Designing a nanobody against a DUF3958 domain-containing protein

How does a nanobody grip a helical surface where acidic and basic side chains crowd around exposed hydrophobic ones? Burying the greasy patches can pay, but nearby charges need partners or water.

Target: MSQEIEKRISQCNQKLRNIFEEQNENRIALQNQERAEVSFHEWKNRSNRLFNRILETWHGDKEVFHLFTNMRQEIGQYERKLTFELENEKETLLKEKRHLSEKENDLSYEQQQLQREANT

Starting nanobody: QVQLQESGGGSVQAGGSLRLSCVASGSTSSISIMDWYRQAPGKQRELVAGISSSGRTIYGDFVKGRFTISRDNAKNTVYLQMDSLKPEDTAVYYCAARPRGSYLLGNDYWGHGTQVTVSS

Backbone model:
């Protein structure tokens, strides 16, 4: 009887250790996500500055203007796809963070109940 | 390991409609985004549409409202409803699944492709 309770406490504690590890991995992934967002912002700024310089240089050349406009459209689609991917991953990581917090709370409550039972 | 199986391709007259399906199997919990790409002979593969697990969508510029992507998470299936088809839509259409955290540089899973042929 008390050995069964001690086994359940040990299993619950192992699950809590696994959750803490997953929470740490999630925290690192959120930091990496933030760095990716900053890098993408910097890349967009550099791209815009380059584009503006090309416009200043070639503003009167119709053939170069059309080529540049087509390149802008292709670059813009790449930017939209990467934005879509970054936003989706951030949403996923934040949902995971909430889910792990809920699991931690549930397991902590269970651990407290098992500990009370073992003390009686 | 994710396996993707496309279906629903075929031949249709210009102005017609087709509905493509892609069923994912295997380790599907790691999938964050499912996409449709197409590749015509002698052309580069291009994005048609993408959909996230939360239902957000992105479309290639050429789609112009003619196609609709949707997803049934319970069946691990993504659909592409293609309306107002034109001869220039003739291509092999590929389903792709993007794992979490892979962004544009990750290793996607790819289906075998399904042929869509639009006659004038």
């Amino acid at each position: 009887m008390s050995q069964e309770i001690e086994k359940r406490i040990s299993q619950c504690n192992q699950k809590l250790r696994n959750i803490f590890e997953e929470q740490n991995e999630n925290r690192i992934a959120l930091q990496n996500q933030e760095r990716a967002e900053v890098s993408f912002h910097e890349w967009k700024n550099r791209s815009n500055r380059l584009f503006n310089r090309i416009l200043e240089t070639w503003h009167g050349d119709k053939e170069v203007f059309h080529l540049f406009t087509n390149m802008r459209q292709e670059i813009g689609q790449y930017e939209r796809k990467l934005t879509f991917e970054l936003e989706n991953e951030k949403e996923t990581l934040l949902k995971e963070k909430r889910h792990l917090s809920e699991k931690e709370n549930d397991l902590s409550y269970e651990q407290q109940q098992l500990q009370r039972e073992a003390n009686t | 390991q994710v396996q993707l199986q496309e279906s629903g391709g075929g031949s249709v007259q210009a102005g017609g409609s087709l509905r493509l399906s892609c069923v994912a199997s295997g380790s599907t919990s790691s999938i964050s985004i499912m996409d449709w790409y197409r590749q015509a002979p002698g052309k580069q593969r291009e994005l048609v549409a993408g959909i996230s697990s939360s239902g957000r969508t992105i479309y290639g510029d050429f789609v112009k409202g003619r196609f609709t992507i949707s997803r049934d998470n319970a069946k691990n299936t993504v659909y592409l409803q293609m309306d107002s088809l034109k001869p220039e839509d003739t291509a092999v259409y590929y389903c792709a699944a993007r794992p979490r955290g892979s962004y544009l540089l990750g290793n996607d899973y790819w289906g075998h492709g399904t042929q869509v042929t639009v006659s004038s």

Every structure and outcome here comes from computation, with nothing measured in a laboratory. Numbering is sequential along each chain, not an antibody scheme. Swapped residues are the binder's, and the partners they touch are the target's.

Trial 1. CDR1's Ile33 rests against Phe84, Glu85 and Asn88, while CDR3's Pro99 has no lasting partner. What would you expect from Ile33Arg with Pro99Arg?

Prediction: Expect much weaker binding. No reliable pose emerges. Arginine may fit poorly beside Phe84, but this trial alone cannot assign blame.

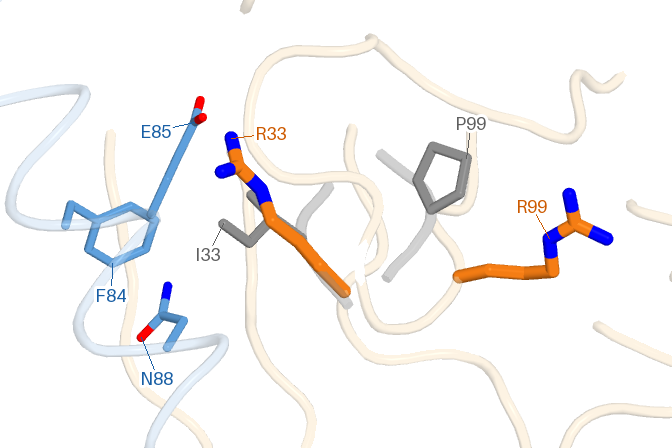
Ile33Arg and Pro99Arg near target Phe84, Glu85 and Asn88, with old side chains gray, new ones orange and target residues blue. In every panel, a dashed line is a polar contact in that particular model; the discussion ignores those that don't recur across predictions.

Trial 2. Is binding lower or higher after Pro99Arg alone, at that same partnerless position?

Prediction: Higher, and Pro99Arg joins the running best. Arg99 also lacks a steady partner, so contacts do not explain the gain. The result implicates Arg33 in the previous failure.

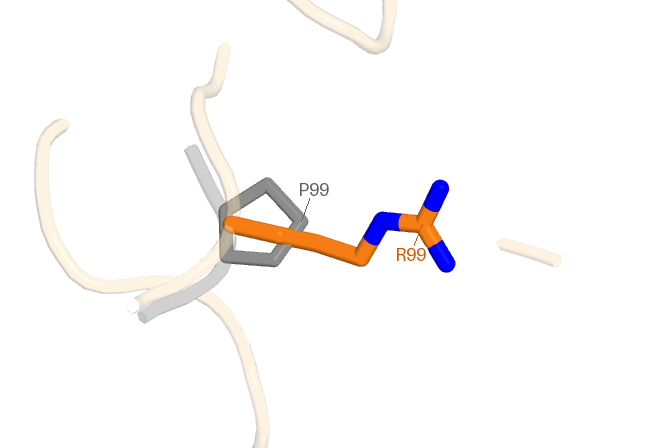
Pro99Arg, with no target residue close enough to draw.

Trial 3. Ser32 grazes Asn88, and Arg98 forms a salt bridge with Glu85 near the like-charged Lys81. With Ser32Asn and Arg98Asn, does the binder hold on differently?

Prediction: Yes, it loses hold. Asn32 hydrogen-bonds to Asn88 and Asn98 to Glu85, while binder Tyr103 leaves target Ala36. The new bonds apparently fail to cover the losses.

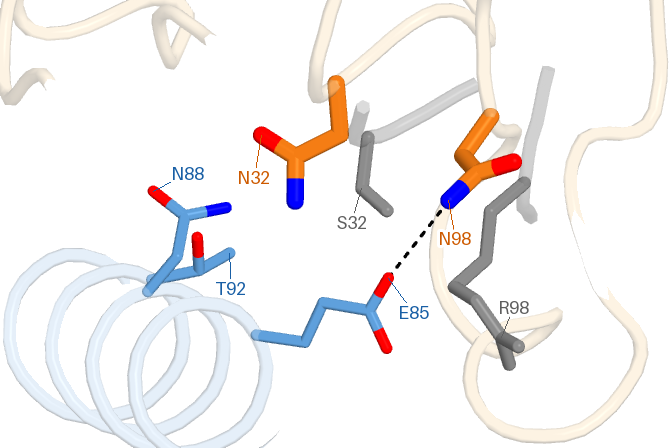
Arg98Asn and Ser32Asn near target Glu85, Asn88 and Thr92.

Trial 4. CDR2's Ile58 lies against Arg80, Lys81 and Phe84, and CDR3's Leu105 brushes Leu82. Is binding better after Ile58Tyr with Leu105Phe?

Prediction: No, far worse, with no dependable pose. Either aromatic ring could crowd the helix.

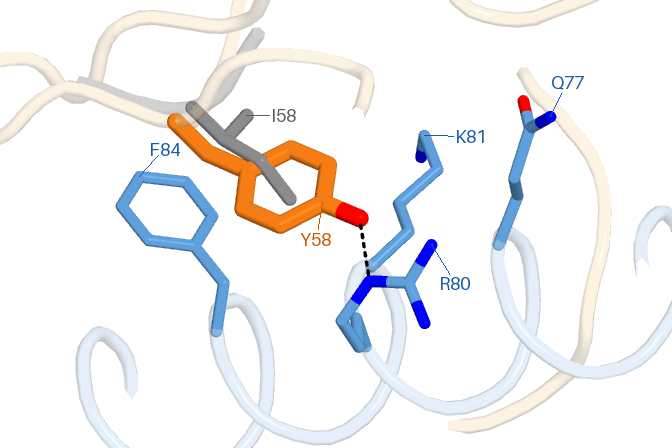
Ile58Tyr near target Gln77, Arg80, Lys81 and Phe84.

Trial 5. CDR2's Arg56 forms a salt bridge with Glu87. What would you expect from Arg56Lys?

Prediction: Expect roughly unchanged binding, so Arg56 stays. Lysine pairs with Glu91 instead, suggesting that either neighboring glutamate can satisfy a flexible positive side chain.

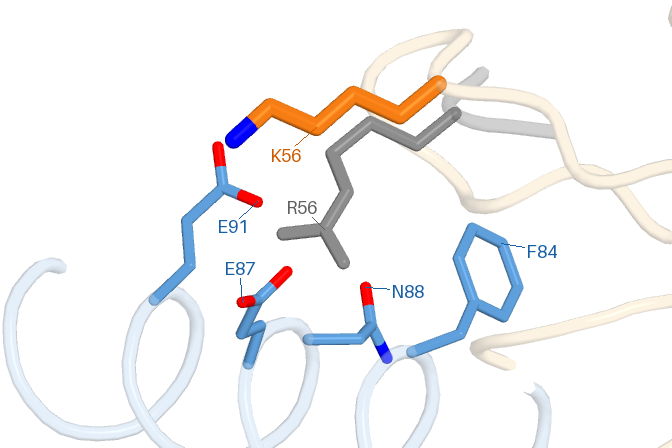
Arg56Lys near target Phe84, Glu87, Asn88 and Glu91.

Trial 6. Asp35 pairs with Lys81, and Leu105 skims Leu82. Is binding lower or higher after Asp35Glu with Leu105Val?

Prediction: Much lower, and the placement becomes uncertain. Glutamate keeps the charge but may overreach, or the shorter, branched valine may disturb CDR3.

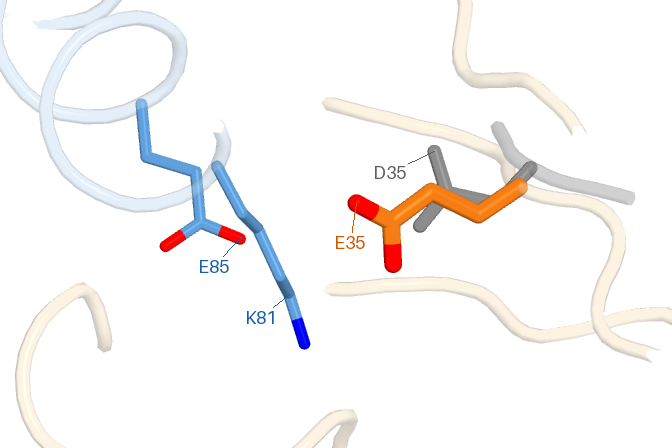
Asp35Glu near target Lys81 and Glu85.

Trial 7. Tyr103 hydrogen-bonds to Gln33 and leans on Ala36 and Leu86, while Asp108 has no steady partner. Do Tyr103Phe and Asp108Tyr change the hold?

Prediction: Not really, and neither is kept. Phe103 retains only Leu86, while Tyr108 hydrogen-bonds to Lys81 and Glu85. Gains and losses may cancel.

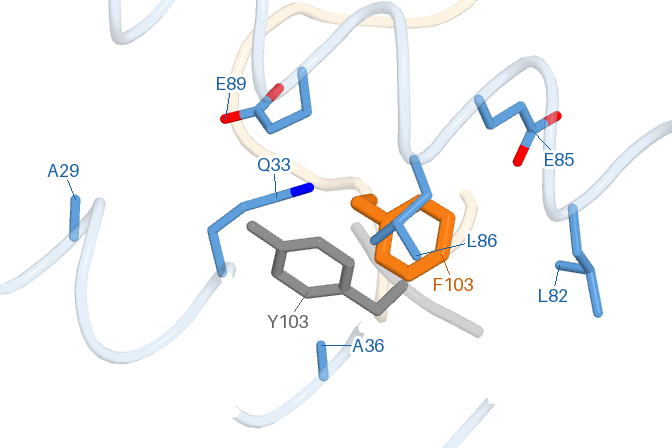
Tyr103Phe near target Gln33, Ala36 and Leu86.

Trial 8. Ser52 sits against Asn88, and Arg56 pairs with Glu87. Is binding better after Ser52Val with Arg56Tyr?

Prediction: No, much worse, without a trustworthy pose. Valine adds bulk close to the helix and tyrosine removes a complementary charge; either could be responsible.

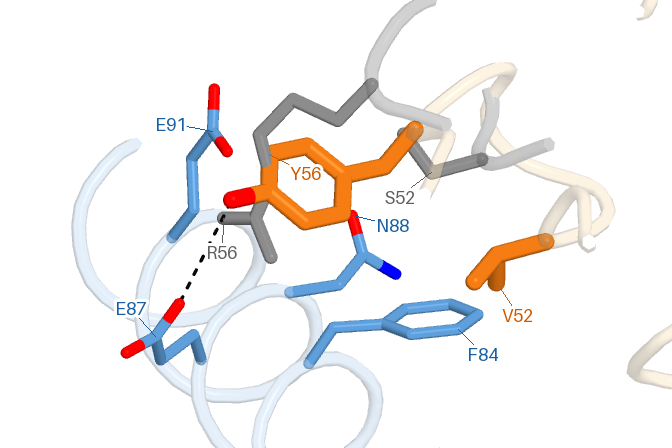
Arg56Tyr and Ser52Val near target Phe84, Glu87, Asn88 and Glu91.

Trial 9. Ser52 meets Asn88, and Arg98 bridges to Glu85 beside Lys81. What would you expect from Ser52Gly with Arg98Ser?

Prediction: Expect stronger binding, probably; both enter the running best. Ser98 has no steady partner, Gly52 only grazes Phe84 and Asn88, and some packing elsewhere is lost. However, the backbones of binder Ser53 and Ser54 now hydrogen-bond to target Asn88, and Ser53 also bonds to Thr92. Glycine may let CDR2 settle closer, and removing Arg98 may ease repulsion from Lys81.

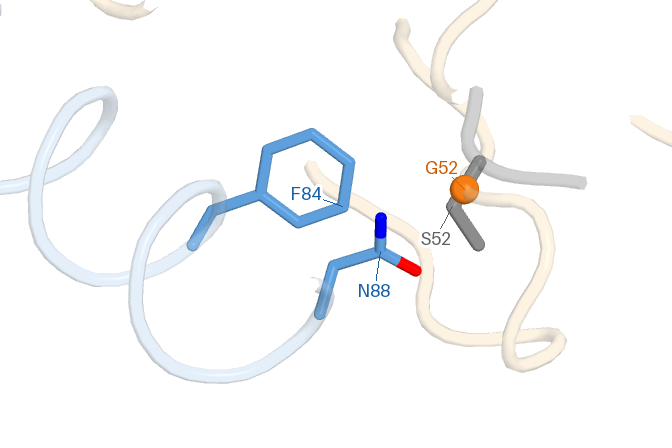
Ser52Gly near target Phe84 and Asn88.

Trial 10. Gly52 lightly touches Phe84 and Asn88, and Ile58 covers Arg80, Lys81 and Phe84. Is binding lower or higher after Gly52Ala with Ile58Asn?

Prediction: Far lower, with no convincing pose. A methyl group might push CDR2 outward, or polar asparagine might cover the hydrophobic patch poorly.

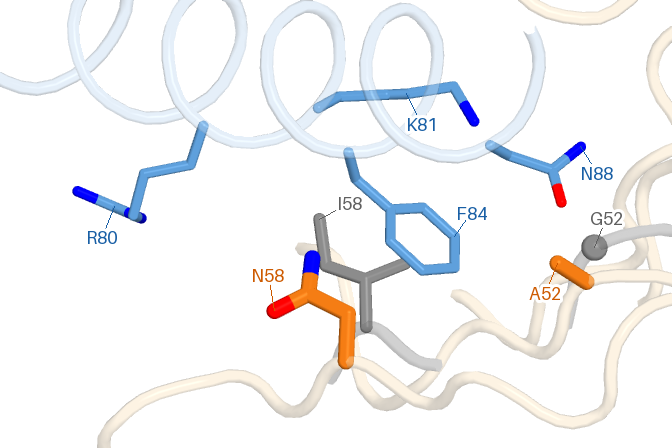
Ile58Asn and Gly52Ala near target Arg80, Lys81, Phe84 and Asn88.

Trial 11. Ser32 brushes Asn88, and Ile58 rests on Arg80, Lys81 and Phe84. Do Ser32Glu and Ile58Pro change the hold?

Prediction: Yes, it loses hold badly, and no credible pose remains. Glutamate brings negative charge toward an acidic stretch, while proline could distort the strand and spoil its packing.

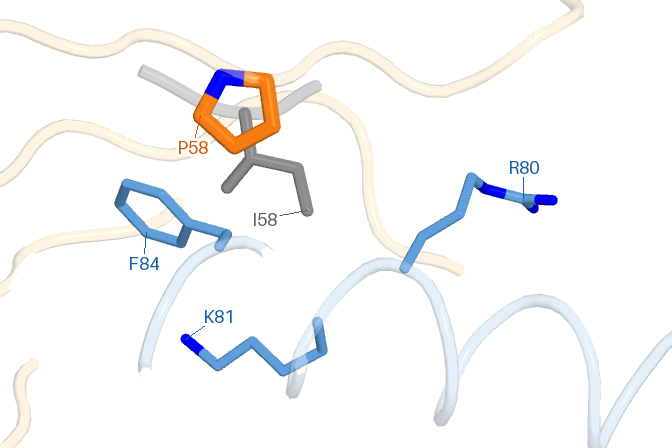
Ile58Pro near target Arg80, Lys81 and Phe84.

Trial 12. Ile33 contacts Phe84 and Glu85, while Ser98 has no lasting partner. Is binding better after Ile33His with Ser98Lys?

Prediction: Better, yes, and both join the running best. His33 keeps the packing, and Lys98 restores a salt bridge to Glu85. Binder Ser32 gains hydrogen bonds to Asn88 and Glu89, and binder Tyr37 to Lys81, although CDR3 sheds some packing. A compact polar ring may suit this partly greasy, partly charged spot, but the credit cannot be divided.

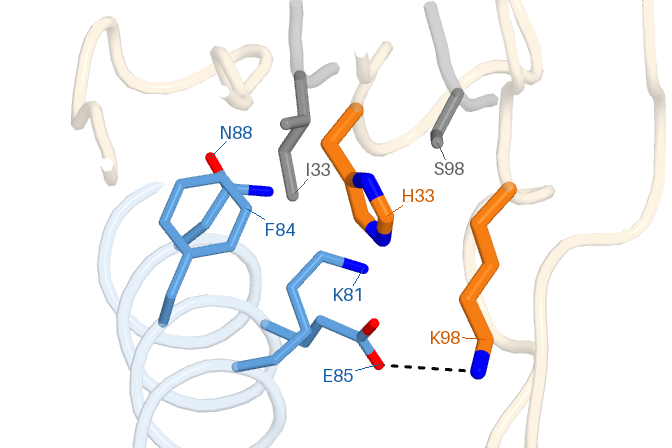
Ile33His and Ser98Lys near target Lys81, Phe84, Glu85 and Asn88.

Trial 13. Tyr103 hydrogen-bonds to Gln33 and lies against Ala36 and Leu86, while Leu105 meets Leu82. What would you expect from Tyr103Glu with Leu105Tyr?

Prediction: Expect weaker binding, likely. Tyr105 spreads over Tyr78, Lys81 and Leu82, with a backbone hydrogen bond to Glu85. But Glu103 finds no steady partner and binder Ser32 loses its hydrogen bonds, which plausibly outweighs the added packing.

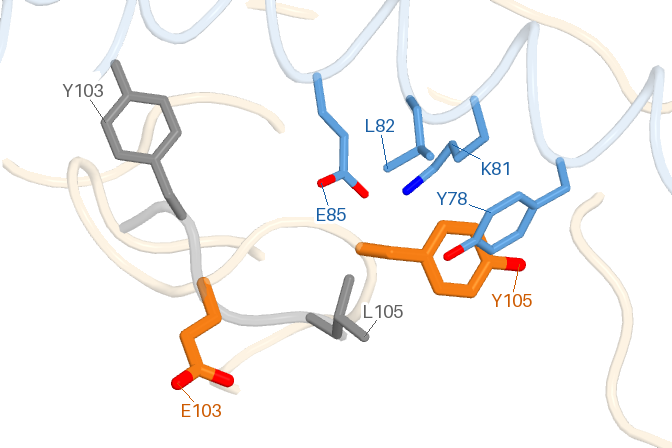
Leu105Tyr and Tyr103Glu near target Tyr78, Lys81, Leu82 and Glu85, with the old binder laid onto the new pose.

Trial 14. Gly50 just reaches Phe84. Is binding lower or higher after Gly50Pro?

Prediction: Lower. Proline presses against Lys81 and Phe84, and binder Ser54 gains a hydrogen bond to Glu91. Yet binder Ser53 loses its bonds to Asn88 and Thr92, and Ser32 its bond to Glu89. The rigid ring probably shifts how the loops sit.

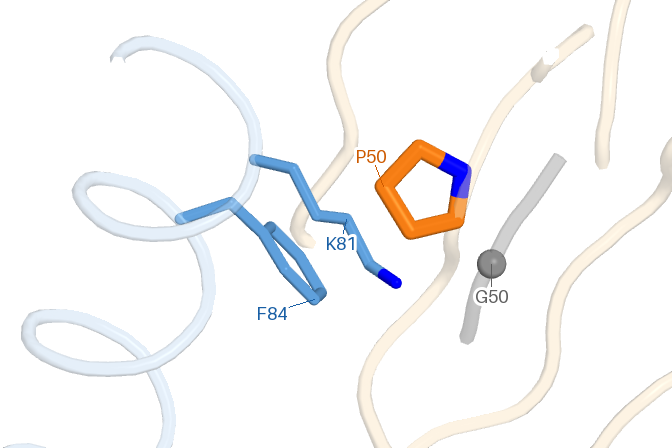
Gly50Pro near target Lys81 and Phe84.

Trial 15. Ser32 hydrogen-bonds to Asn88 and Glu89, and Tyr103 engages Gln33, Ala36 and Leu86. Do Ser32Gly and Tyr103Leu change the hold?

Prediction: Yes, it weakens. Gly32 keeps only the backbone bond to Asn88, Leu103 makes no lasting contact, and binder Leu105 leaves Leu82. Losing the serine hydroxyl, the aromatic ring or both could explain it.

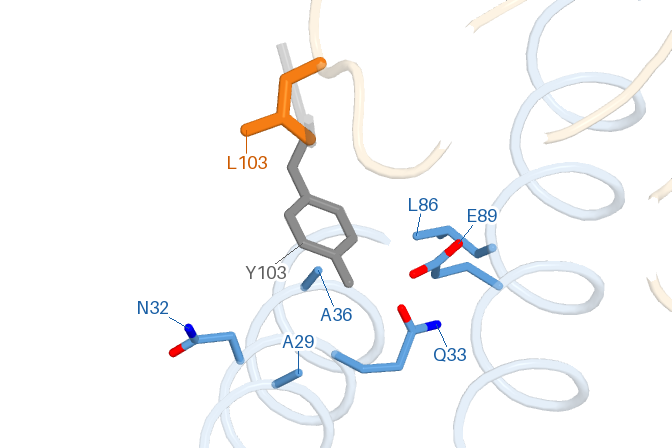
Tyr103Leu near target Gln33, Ala36 and Leu86.

Trial 16. Gly52 skims Phe84 and Asn88, and Tyr59's backbone hydrogen-bonds to Arg80. Is binding better after Gly52Pro with Tyr59Gly?

Prediction: No, far worse, with no reliable placement. Proline may distort CDR2, while glycine could loosen the strand that meets Arg80.

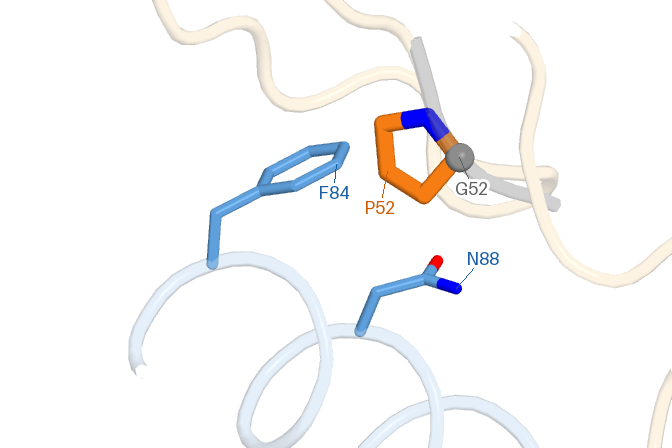
Gly52Pro near target Phe84 and Asn88, with the variant laid onto the earlier design's pose.

The overall best comes from trial 12 and carries Ile33His, Ser52Gly, Arg98Lys and Pro99Arg. It is predicted to bind far better than the start, with a confidently modelled interface.

Final nanobody: QVQLQESGGGSVQAGGSLRLSCVASGSTSSISHMDWYRQAPGKQRELVAGIGSSGRTIYGDFVKGRFTISRDNAKNTVYLQMDSLKPEDTAVYYCAAKRRGSYLLGNDYWGHGTQVTVSS

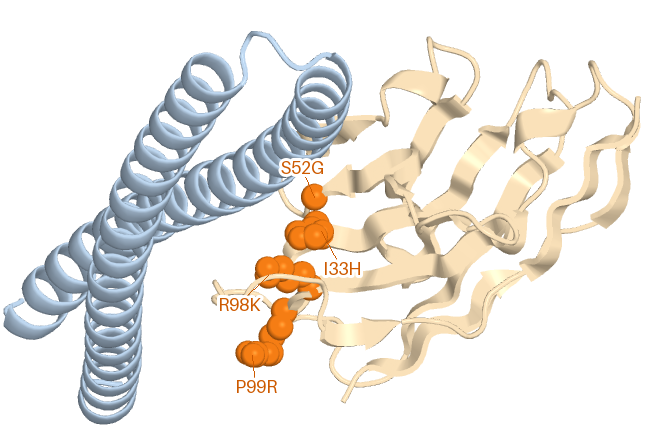
The final complex, with target pale blue, binder pale orange and side chains that differ from the start as orange spheres.

What does this target want? The predictions favor matched charges along its helix: binder Asp35 and Asp61 opposite target Lys81 and Arg80, and binder Arg56, Lys98 and Arg100 opposite target Glu87 and Glu91, Glu85, and Glu89 and Glu96, respectively. They favor covering target Phe84 with binder Ile58 and His33, and an aromatic ring at binder position 103 against target Leu86. Small serines at binder positions 32, 53 and 54 supply hydrogen bonds around target Asn88, apparently helped by Gly52. Arg99 is favored for reasons the contacts leave open.

On the binder, the predictions argue against arginine at 33 and proline at 50. More tentatively, because those swaps come in pairs, they discourage replacing Ile58, lengthening Asp35, adding bulk at 52 or removing the ring at 103.